# Fitting a minibinder to a Clostridium phage head-tail adaptor

The binder covers a stretch of strands and loops on a phage head-tail adaptor from Clostridium, where exposed hydrophobic side chains lie among lysines, acidic residues and accessible backbone. It is an 88-residue minibinder that meets this surface with its second and third helices and the loop between them.

Target sequence: MFYDTEIEVYDNPTYTIYNYSFYGDFQEYDKVLKIEEFVFNIDHRVFCDYTTLITDKSYFKINGEIYKCIKPKIFDNYMEIMLYKCQGGGN

Starting binder: QRLLELLAARAREVAGGDSYPFDFSDLDPESMSVEELREALEILDHFERILIGKALDIDDDDDIPEDIRAAFREIRRETARLEERLRQ

Predicted starting complex, target first:
Amino acid sequence: MFYDTEIEVYDNPTYTIYNYSFYGDFQEYDKVLKIEEFVFNIDHRVFCDYTTLITDKSYFKINGEIYKCIKPKIFDNYMEIMLYKCQGGGN
Amino acid sequence: QRLLELLAARAREVAGGDSYPFDFSDLDPESMSVEELREALEILDHFERILIGKALDIDDDDDIPEDIRAAFREIRRETARLEERLRQ
């Protein structure tokens, strides 16, 4: 893991309540999830140190883009968070 | 407000894997304030994230259980209803 990307954490859907920032490992992840007629591109993930401050309600701002945090997965001393890119308006 | 509390409790049940059928029939967008509509949309968004997370644990999309699929359809339908009302 190579923690070289600055990541801002927000707790609200309008990305106006800044929580904190950290350096994490921001990676491409190539999963297209198809559920019925709906298609979800899970195209990034983050590895970071374990923290309780990141949840499945959190938002990440990375390089000017906003992502929804999906299913933070806890390992011994680190986390994996799958990311779903927001399409404006906080969806 | 009581209705939104029940929805949030239902989201926690889904996260626990207890049940996926949803009934949003008690939501009436025509009678909801802008604040109530936005809060309901946040709850629906959380439902969606939980379901996406559960689906990601399944290797083959064809193996995603019907109850997850049905819940997803309902969440998307209700989200669209509330978003349309909010635009008015």

All structures and binding outcomes here are computed predictions, not measurements. Target residues are always identified as such; every other residue, and every substitution, belongs to the binder.

## Helix 2 and the target's polar patch

Would E48V, R49Q, D61L and E83S together count as an affinity-maturing change?

No, predicted affinity falls far below that of the start. In the starting design, R49 on helix 2 hydrogen-bonds to target Y59 and the backbone of target D56, S58 and C69, while loop residue D61 pairs with target K31. Glutamine shortens the first side chain and leucine removes the charge of the second. Either could hurt, but the variant cannot be placed reliably enough to tell.

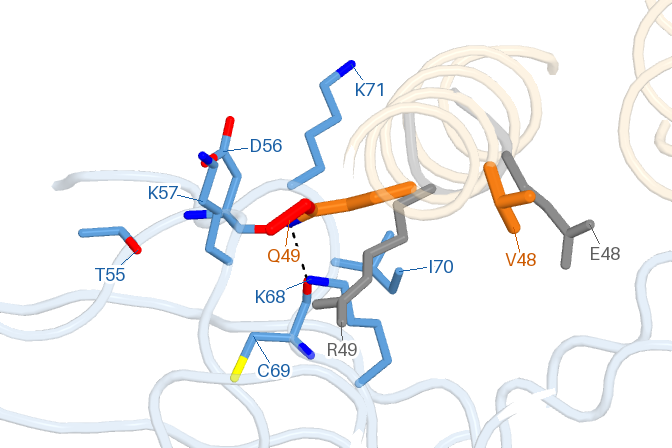
R49Q and E48V near target D56, K68 and C69, with old side chains gray, new ones orange and target residues blue. Throughout, dashed lines are the polar contacts of just the one model drawn; only those that persist from model to model count as bonds in the text.

Do E35S, R49Q and R76M leave the binder's affinity intact?

No, predicted affinity drops. Q49 still bonds to the backbone of target D56 and C69 but loses target S58 and Y59. On helix 3, M76 lies against target F38 and F40 as arginine does, and position 35 makes no lasting contact. The thinner network at 49 is the likeliest cause.

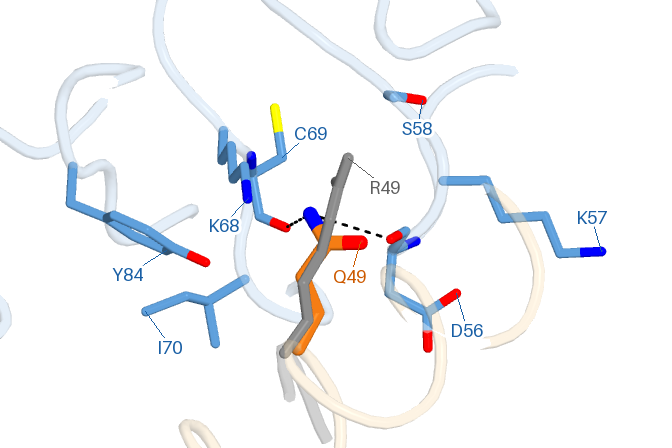
R49Q beside target D56, S58 and C69.

Which binds more tightly, the variant with D45S, H46W, D57E and D59E or the starting design?

Neither; they look about equivalent in the prediction. S45 replaces a salt bridge to target K68 with a hydrogen bond, and W46 keeps histidine's contacts with target D56 and K57. E57 loses the salt bridge to target K71, while position 59 stays peripheral. New contacts from E48 to target F40 and Y84 may offset the losses.

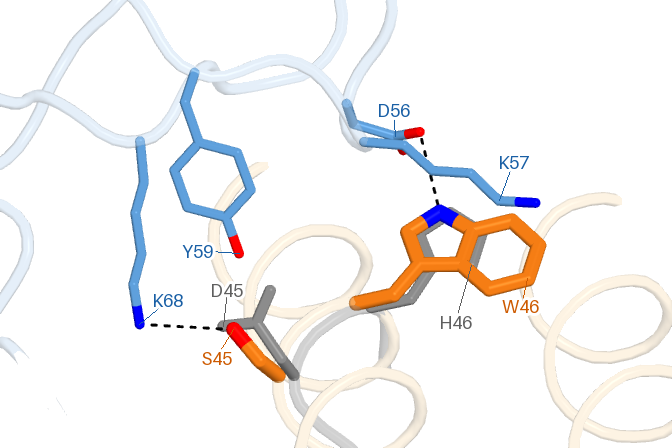
H46W and D45S with target D56, K57, Y59 and K68.

How do R49D, R76Y and E83T alter the interaction with the target?

The predicted interaction is greatly diminished, and no dependable binding arrangement emerges. Aspartate is short and negative, so it cannot donate hydrogen bonds to backbone carbonyls as arginine can. That is a plausible cause, although tyrosine at 76 might also fit poorly against target F38 and F40.

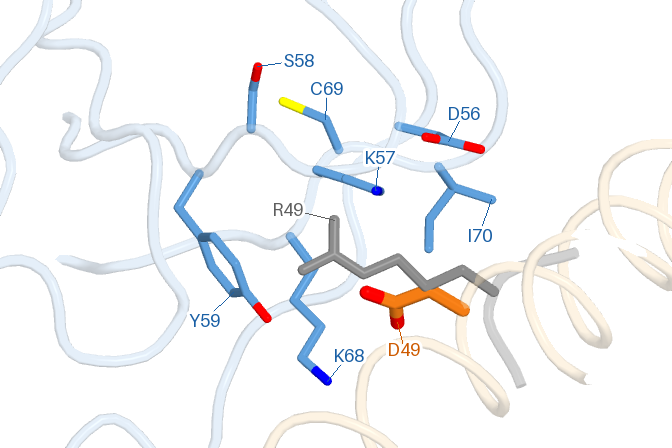
R49D among target D56, S58, Y59 and C69.

Do E42L, D45P and E83V improve complementarity at the interface?

No, modelled binding worsens. P45 gives up the salt bridge to target K68, L42 only grazes target P13, and H46 loses its hydrogen bond to target D56. Position 83 stays out of contact. Proline lacks the backbone hydrogen that a helix uses, so it may distort this turn.

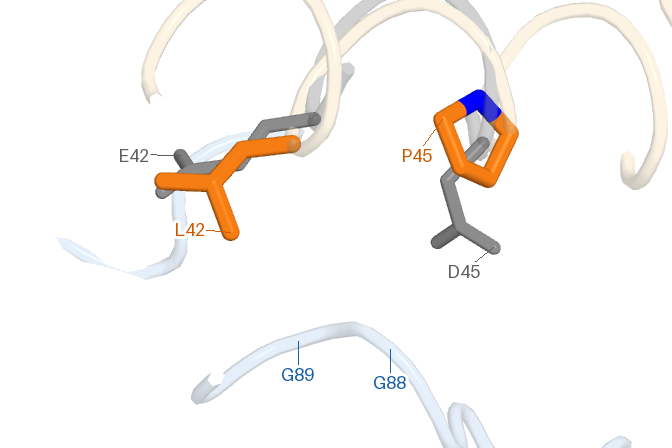
E42L and D45P near target G88 and G89, with the old binder laid onto the new pose.

Briefly, what do E48R, R49K and R76I do to binding?

They are predicted to impair it. K49 keeps the charge and the backbone bonds to target D56 and S58, but loses the hydrogen bonds to target C69 and Y59, suggesting that arginine's branched tip matters. R48 also brings positive charge close to target K68, and I76 loses contact with target F40.

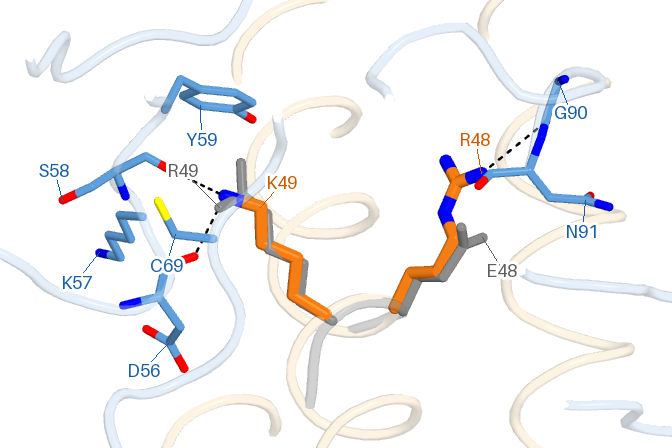
R49K and E48R with target D56, S58, Y59 and N91.

## The hydrophobic strand surface and its borders

Would I52V, F72V, I75V and R76M be considered affinity-maturing?

Yes, predicted affinity rises. V52 stays on target F40 while releasing target I70, V72 still covers target I35 and F40, and M76 retains target F38 and F40. V75 has no regular partner. Meanwhile, E48 now rests on target F40, pairs with target K68 and hydrogen-bonds to target Y84. Smaller side chains may let the helices settle better, though none can be credited alone. All four substitutions carry forward in the best design so far.

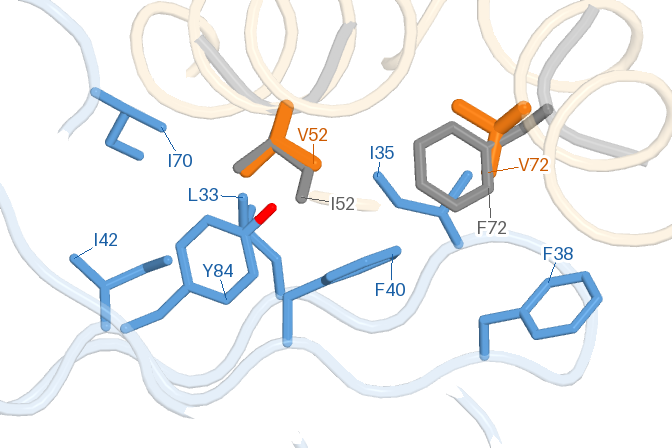
I52V and F72V against target I35, F38, F40 and I70.

Does affinity stay intact with L56I, D57T, V72A and E83T?

No, it is predicted to drop sharply, and the binder's placement becomes uncertain. L56 ordinarily nestles among target K31, L33, I42, K71 and M82, where isoleucine's branch near the backbone may fit badly. T57 also removes the charge facing target K71, and A72 offers little to target I35 and F40.

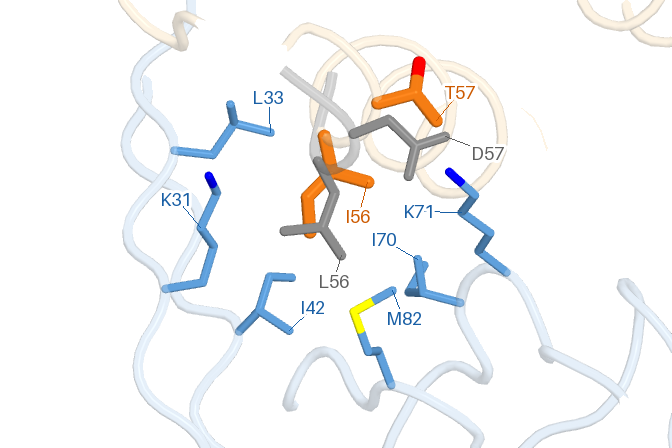
L56I and D57T near target L33, I42, K71 and M82.

Between the R49W, L56W and D61V variant and the best design so far, which binds more tightly?

The best design so far does, by a wide predicted margin. W49 keeps the backbone bond to target C69 but loses arginine's other hydrogen bonds. V61 forfeits both the salt bridge to target K31 and the backbone bond to target K34. W56 still reaches target I42 and M82, so lost polar contacts seem the readier explanation.

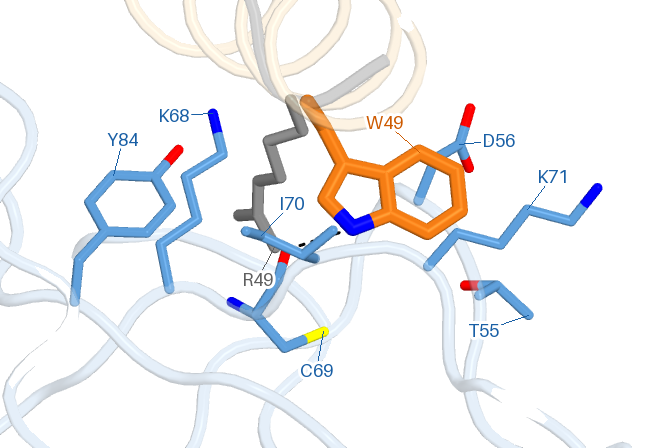
R49W beside target D56, K68, C69 and K71.

What happens to the interaction with E42R, L56I, V72P and R73K?

It is greatly diminished in the prediction, with no trustworthy complex to inspect. Proline may disrupt helix 3 where V72 meets target I35 and F40. L56I again accompanies a large loss, but its own share cannot be separated.

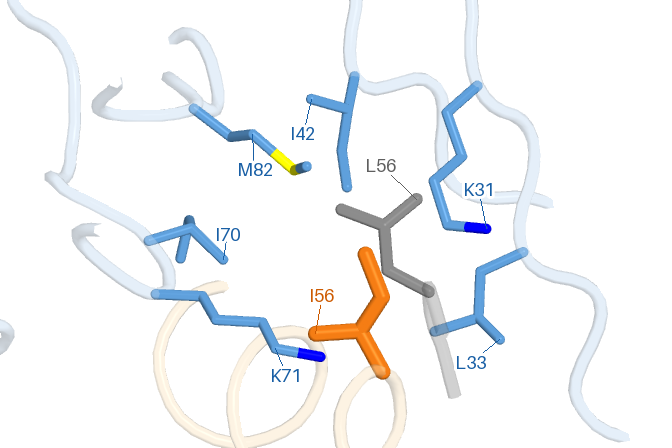
L56I among target K31, L33, I42 and M82.

## Charged and polar contacts along both helices

Do H46R, D59Y, V72L and R73K make the interface more complementary?

No, predicted binding is essentially unchanged. R46 gains a salt bridge to target D56 but sits near the positive target K57. K73 touches target E36 without the former salt bridge, while R77 gains one to target E37. L72 keeps valine's partners and Y59 remains marginal, so gains and losses appear to cancel.

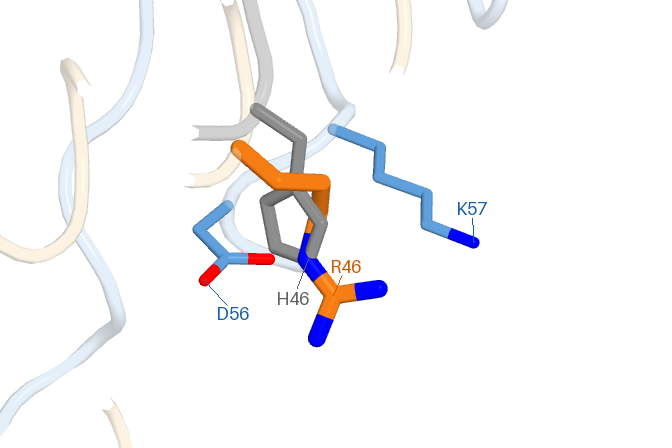
H46R next to target D56 and K57.

In short, how do E48H, R49Y, D57W and R69H affect binding?

They severely impair predicted binding. The original residues supply salt bridges to target K68, K71 and E36, along with the hydrogen bonds of R49. Largely neutral rings probably cannot replace these, though the new contacts are too uncertain to describe.

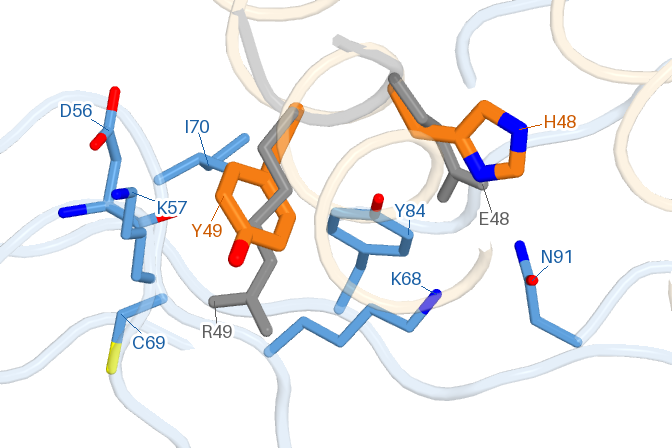
R49Y and E48H near target D56, K68 and Y84, with the variant laid onto the earlier design's pose.

Do E42D, V52T and R69E mature affinity?

No, they erode predicted affinity. D42 still touches target P13, and T52 still touches target F40, though it brings a hydroxyl to a hydrophobic surface. E69 reverses a charge and loses the salt bridge to target E36, while D61 lets go of its bonds to target K31 and K34. Both the added polarity and the lost pairings may contribute.

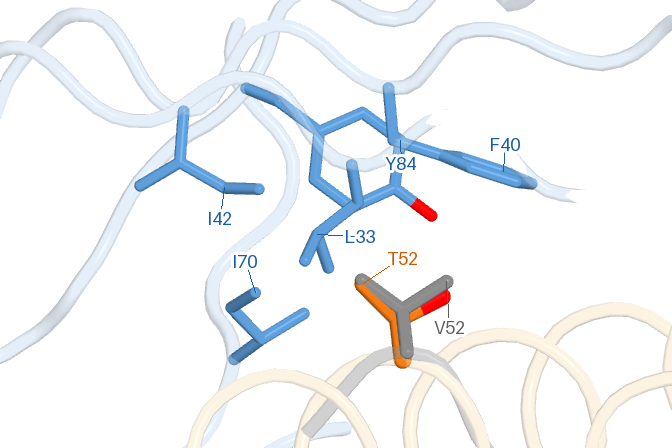
V52T facing target F40, I70 and Y84.

Is affinity preserved by H46W, R49F and M76G?

No, computed affinity drops. F49 lies against target K68, I70 and Y84 but makes none of arginine's hydrogen bonds. W46 lacks the bond to target D56 here, and G76 all but abandons target F38 and F40. D45 and E48 also lose their salt bridges to target K68, so the damage appears widespread.

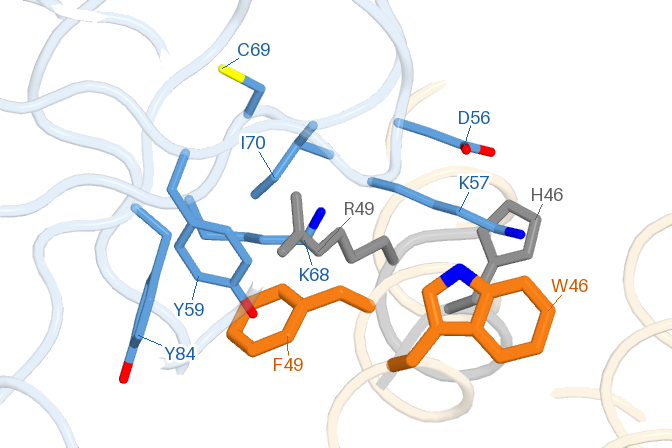
R49F and H46W with target K57, K68, I70 and Y84.

Which holds the target more tightly, the E48N, A55I, R69N and V72L variant or the best design so far?

The best design so far is predicted to. N48 keeps the hydrogen bond to target Y84 but loses target K68 and F40, and N69 loses target E36. I55 gains fuller contact with target L33 and L72 keeps valine's partners, which apparently does not repay the missing salt bridges.

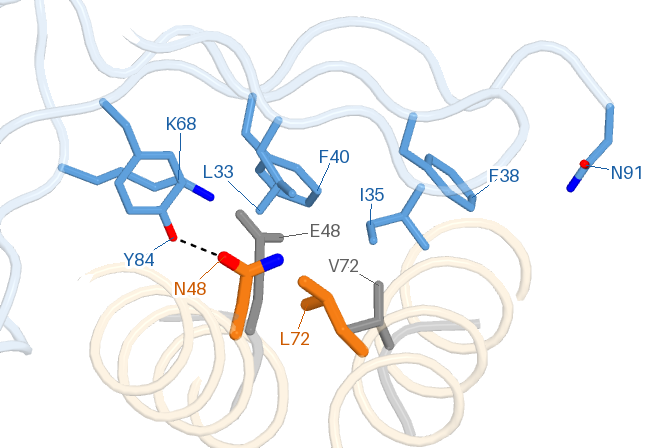
E48N and V72L near target I35, F40, K68 and Y84.

## Around target Y59, K68 and Y84

How do D45N, R49L, V52M and D61Q change the interaction?

The modelled interaction is diminished. M52 spreads across target I35, F40, I70 and Y84, but L49 offers no side-chain hydrogen bonds. N45 and Q61 still hydrogen-bond to the target, yet lose the salt bridges to target K68 and K31. Extra hydrophobic contact again seems a poor exchange for polar anchoring.

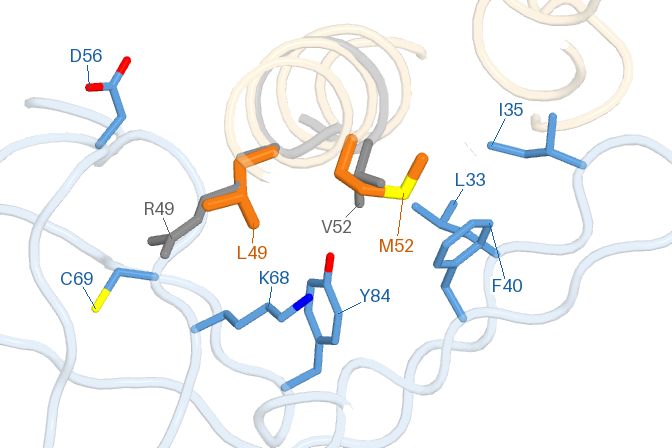
R49L and V52M with target I35, F40, K68 and Y84.

Is complementarity improved by E42S, D45S and H46W?

Yes, predicted binding improves, and all three substitutions carry forward. S42 leaves target P13, S45 keeps its bond to target Y59 without the salt bridge to target K68, and W46 retains target D56 and K57. R49 exchanges its backbone bond to target C69 for one to target K57, and both it and E48 now lean on target Y84.

That rearrangement may help, but the contacts do not fully explain the gain. D45S and H46W also appear in an earlier design with unchanged predicted binding, so context or E42S probably matters.

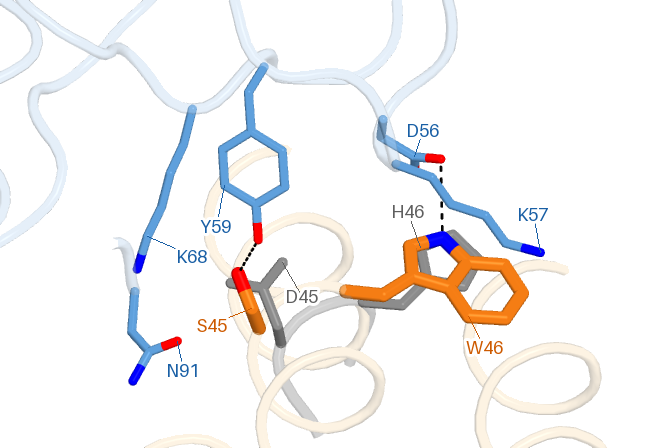
H46W and D45S beside target D56, K57, Y59 and K68.

Briefly, what is the effect of E48Y, R49Y and R73H on binding?

They are predicted to impair it greatly, leaving no reliable placement. E48 and R49 together engage target Y59, K68 and Y84, while R73 pairs with target E36. Adjacent tyrosines remove charge and may crowd the site.

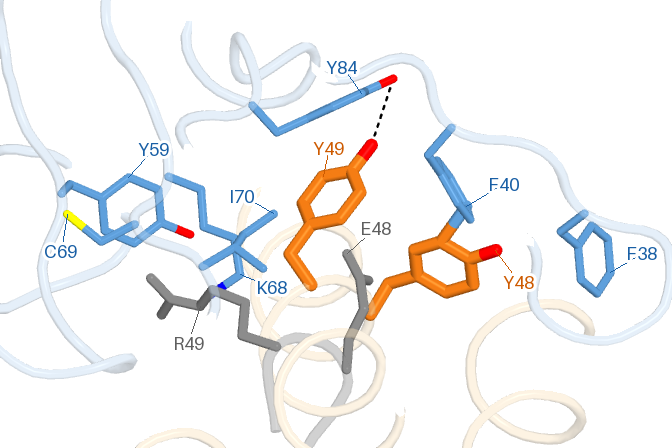
R49Y and E48Y near target F40, Y59, K68 and Y84.

Would R49E, V52A, D59E and R73E qualify as affinity-maturing?

No, they erode predicted affinity severely, and the bound arrangement is unresolved. Presumably E49 cannot satisfy the backbone carbonyls that arginine reaches, E73 repels target E36, and A52 is too small to span target F40, I70 and Y84.

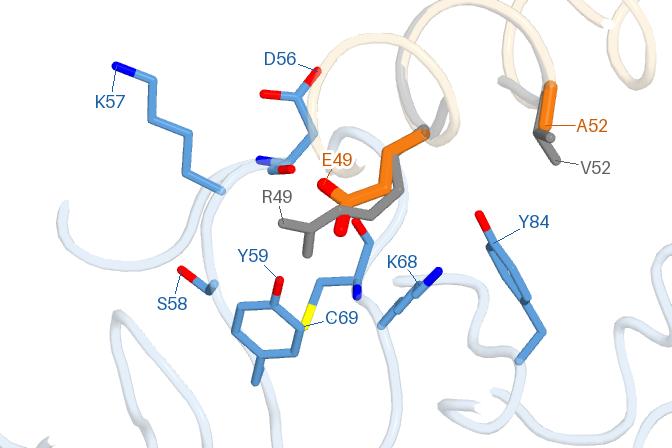
R49E and V52A near target D56, S58, Y59 and Y84, with the variant laid onto the earlier design's pose.

## The whole interface

The best design overall carries E42S, D45S, H46W, I52V, F72V, I75V and R76M. Its interface is confidently modelled, and its predicted binding is far better than that of the start.

Final binder: QRLLELLAARAREVAGGDSYPFDFSDLDPESMSVEELREALSILSWFERILVGKALDIDDDDDIPEDIRAAVREVMRETARLEERLRQ

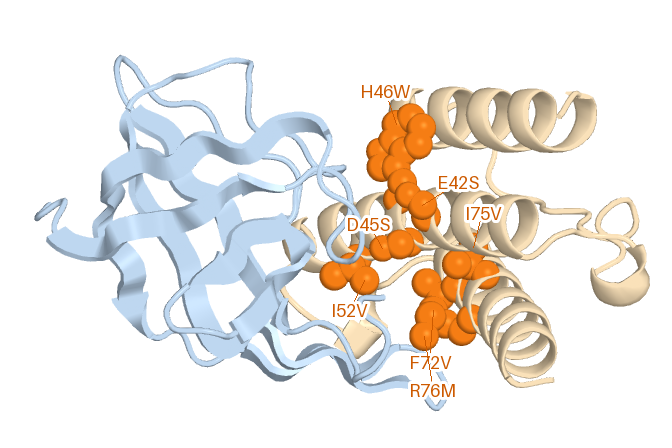
The final complex, with the target pale blue, the binder pale orange and side chains that differ from the start as orange spheres.

Because the substitutions come in groups, the preference at each position is an inference. The predictions most consistently favor arginine at 49, bonding to target Y59 and the backbone of the target's D56 to S58 loop. Every design that replaces it fares worse, even with lysine. They also favor matched charges: E48 with target K68, D61 with target K31, and R69 with target E36, supported by R73.

On the hydrophobic surface, the predictions favor moderate nonpolar side chains: leucine at 56 against target I42 and M82, with valine at 52, valine or leucine at 72 and methionine at 76 around target F40. Serines at 42 and 45 with tryptophan at 46 suit the polar edge as a set. The changes to avoid are those that accompany weaker predicted binding: prolines in the contacting helices, reversed charges at the salt bridges, and hydrophobic contacts cut back to alanine or glycine.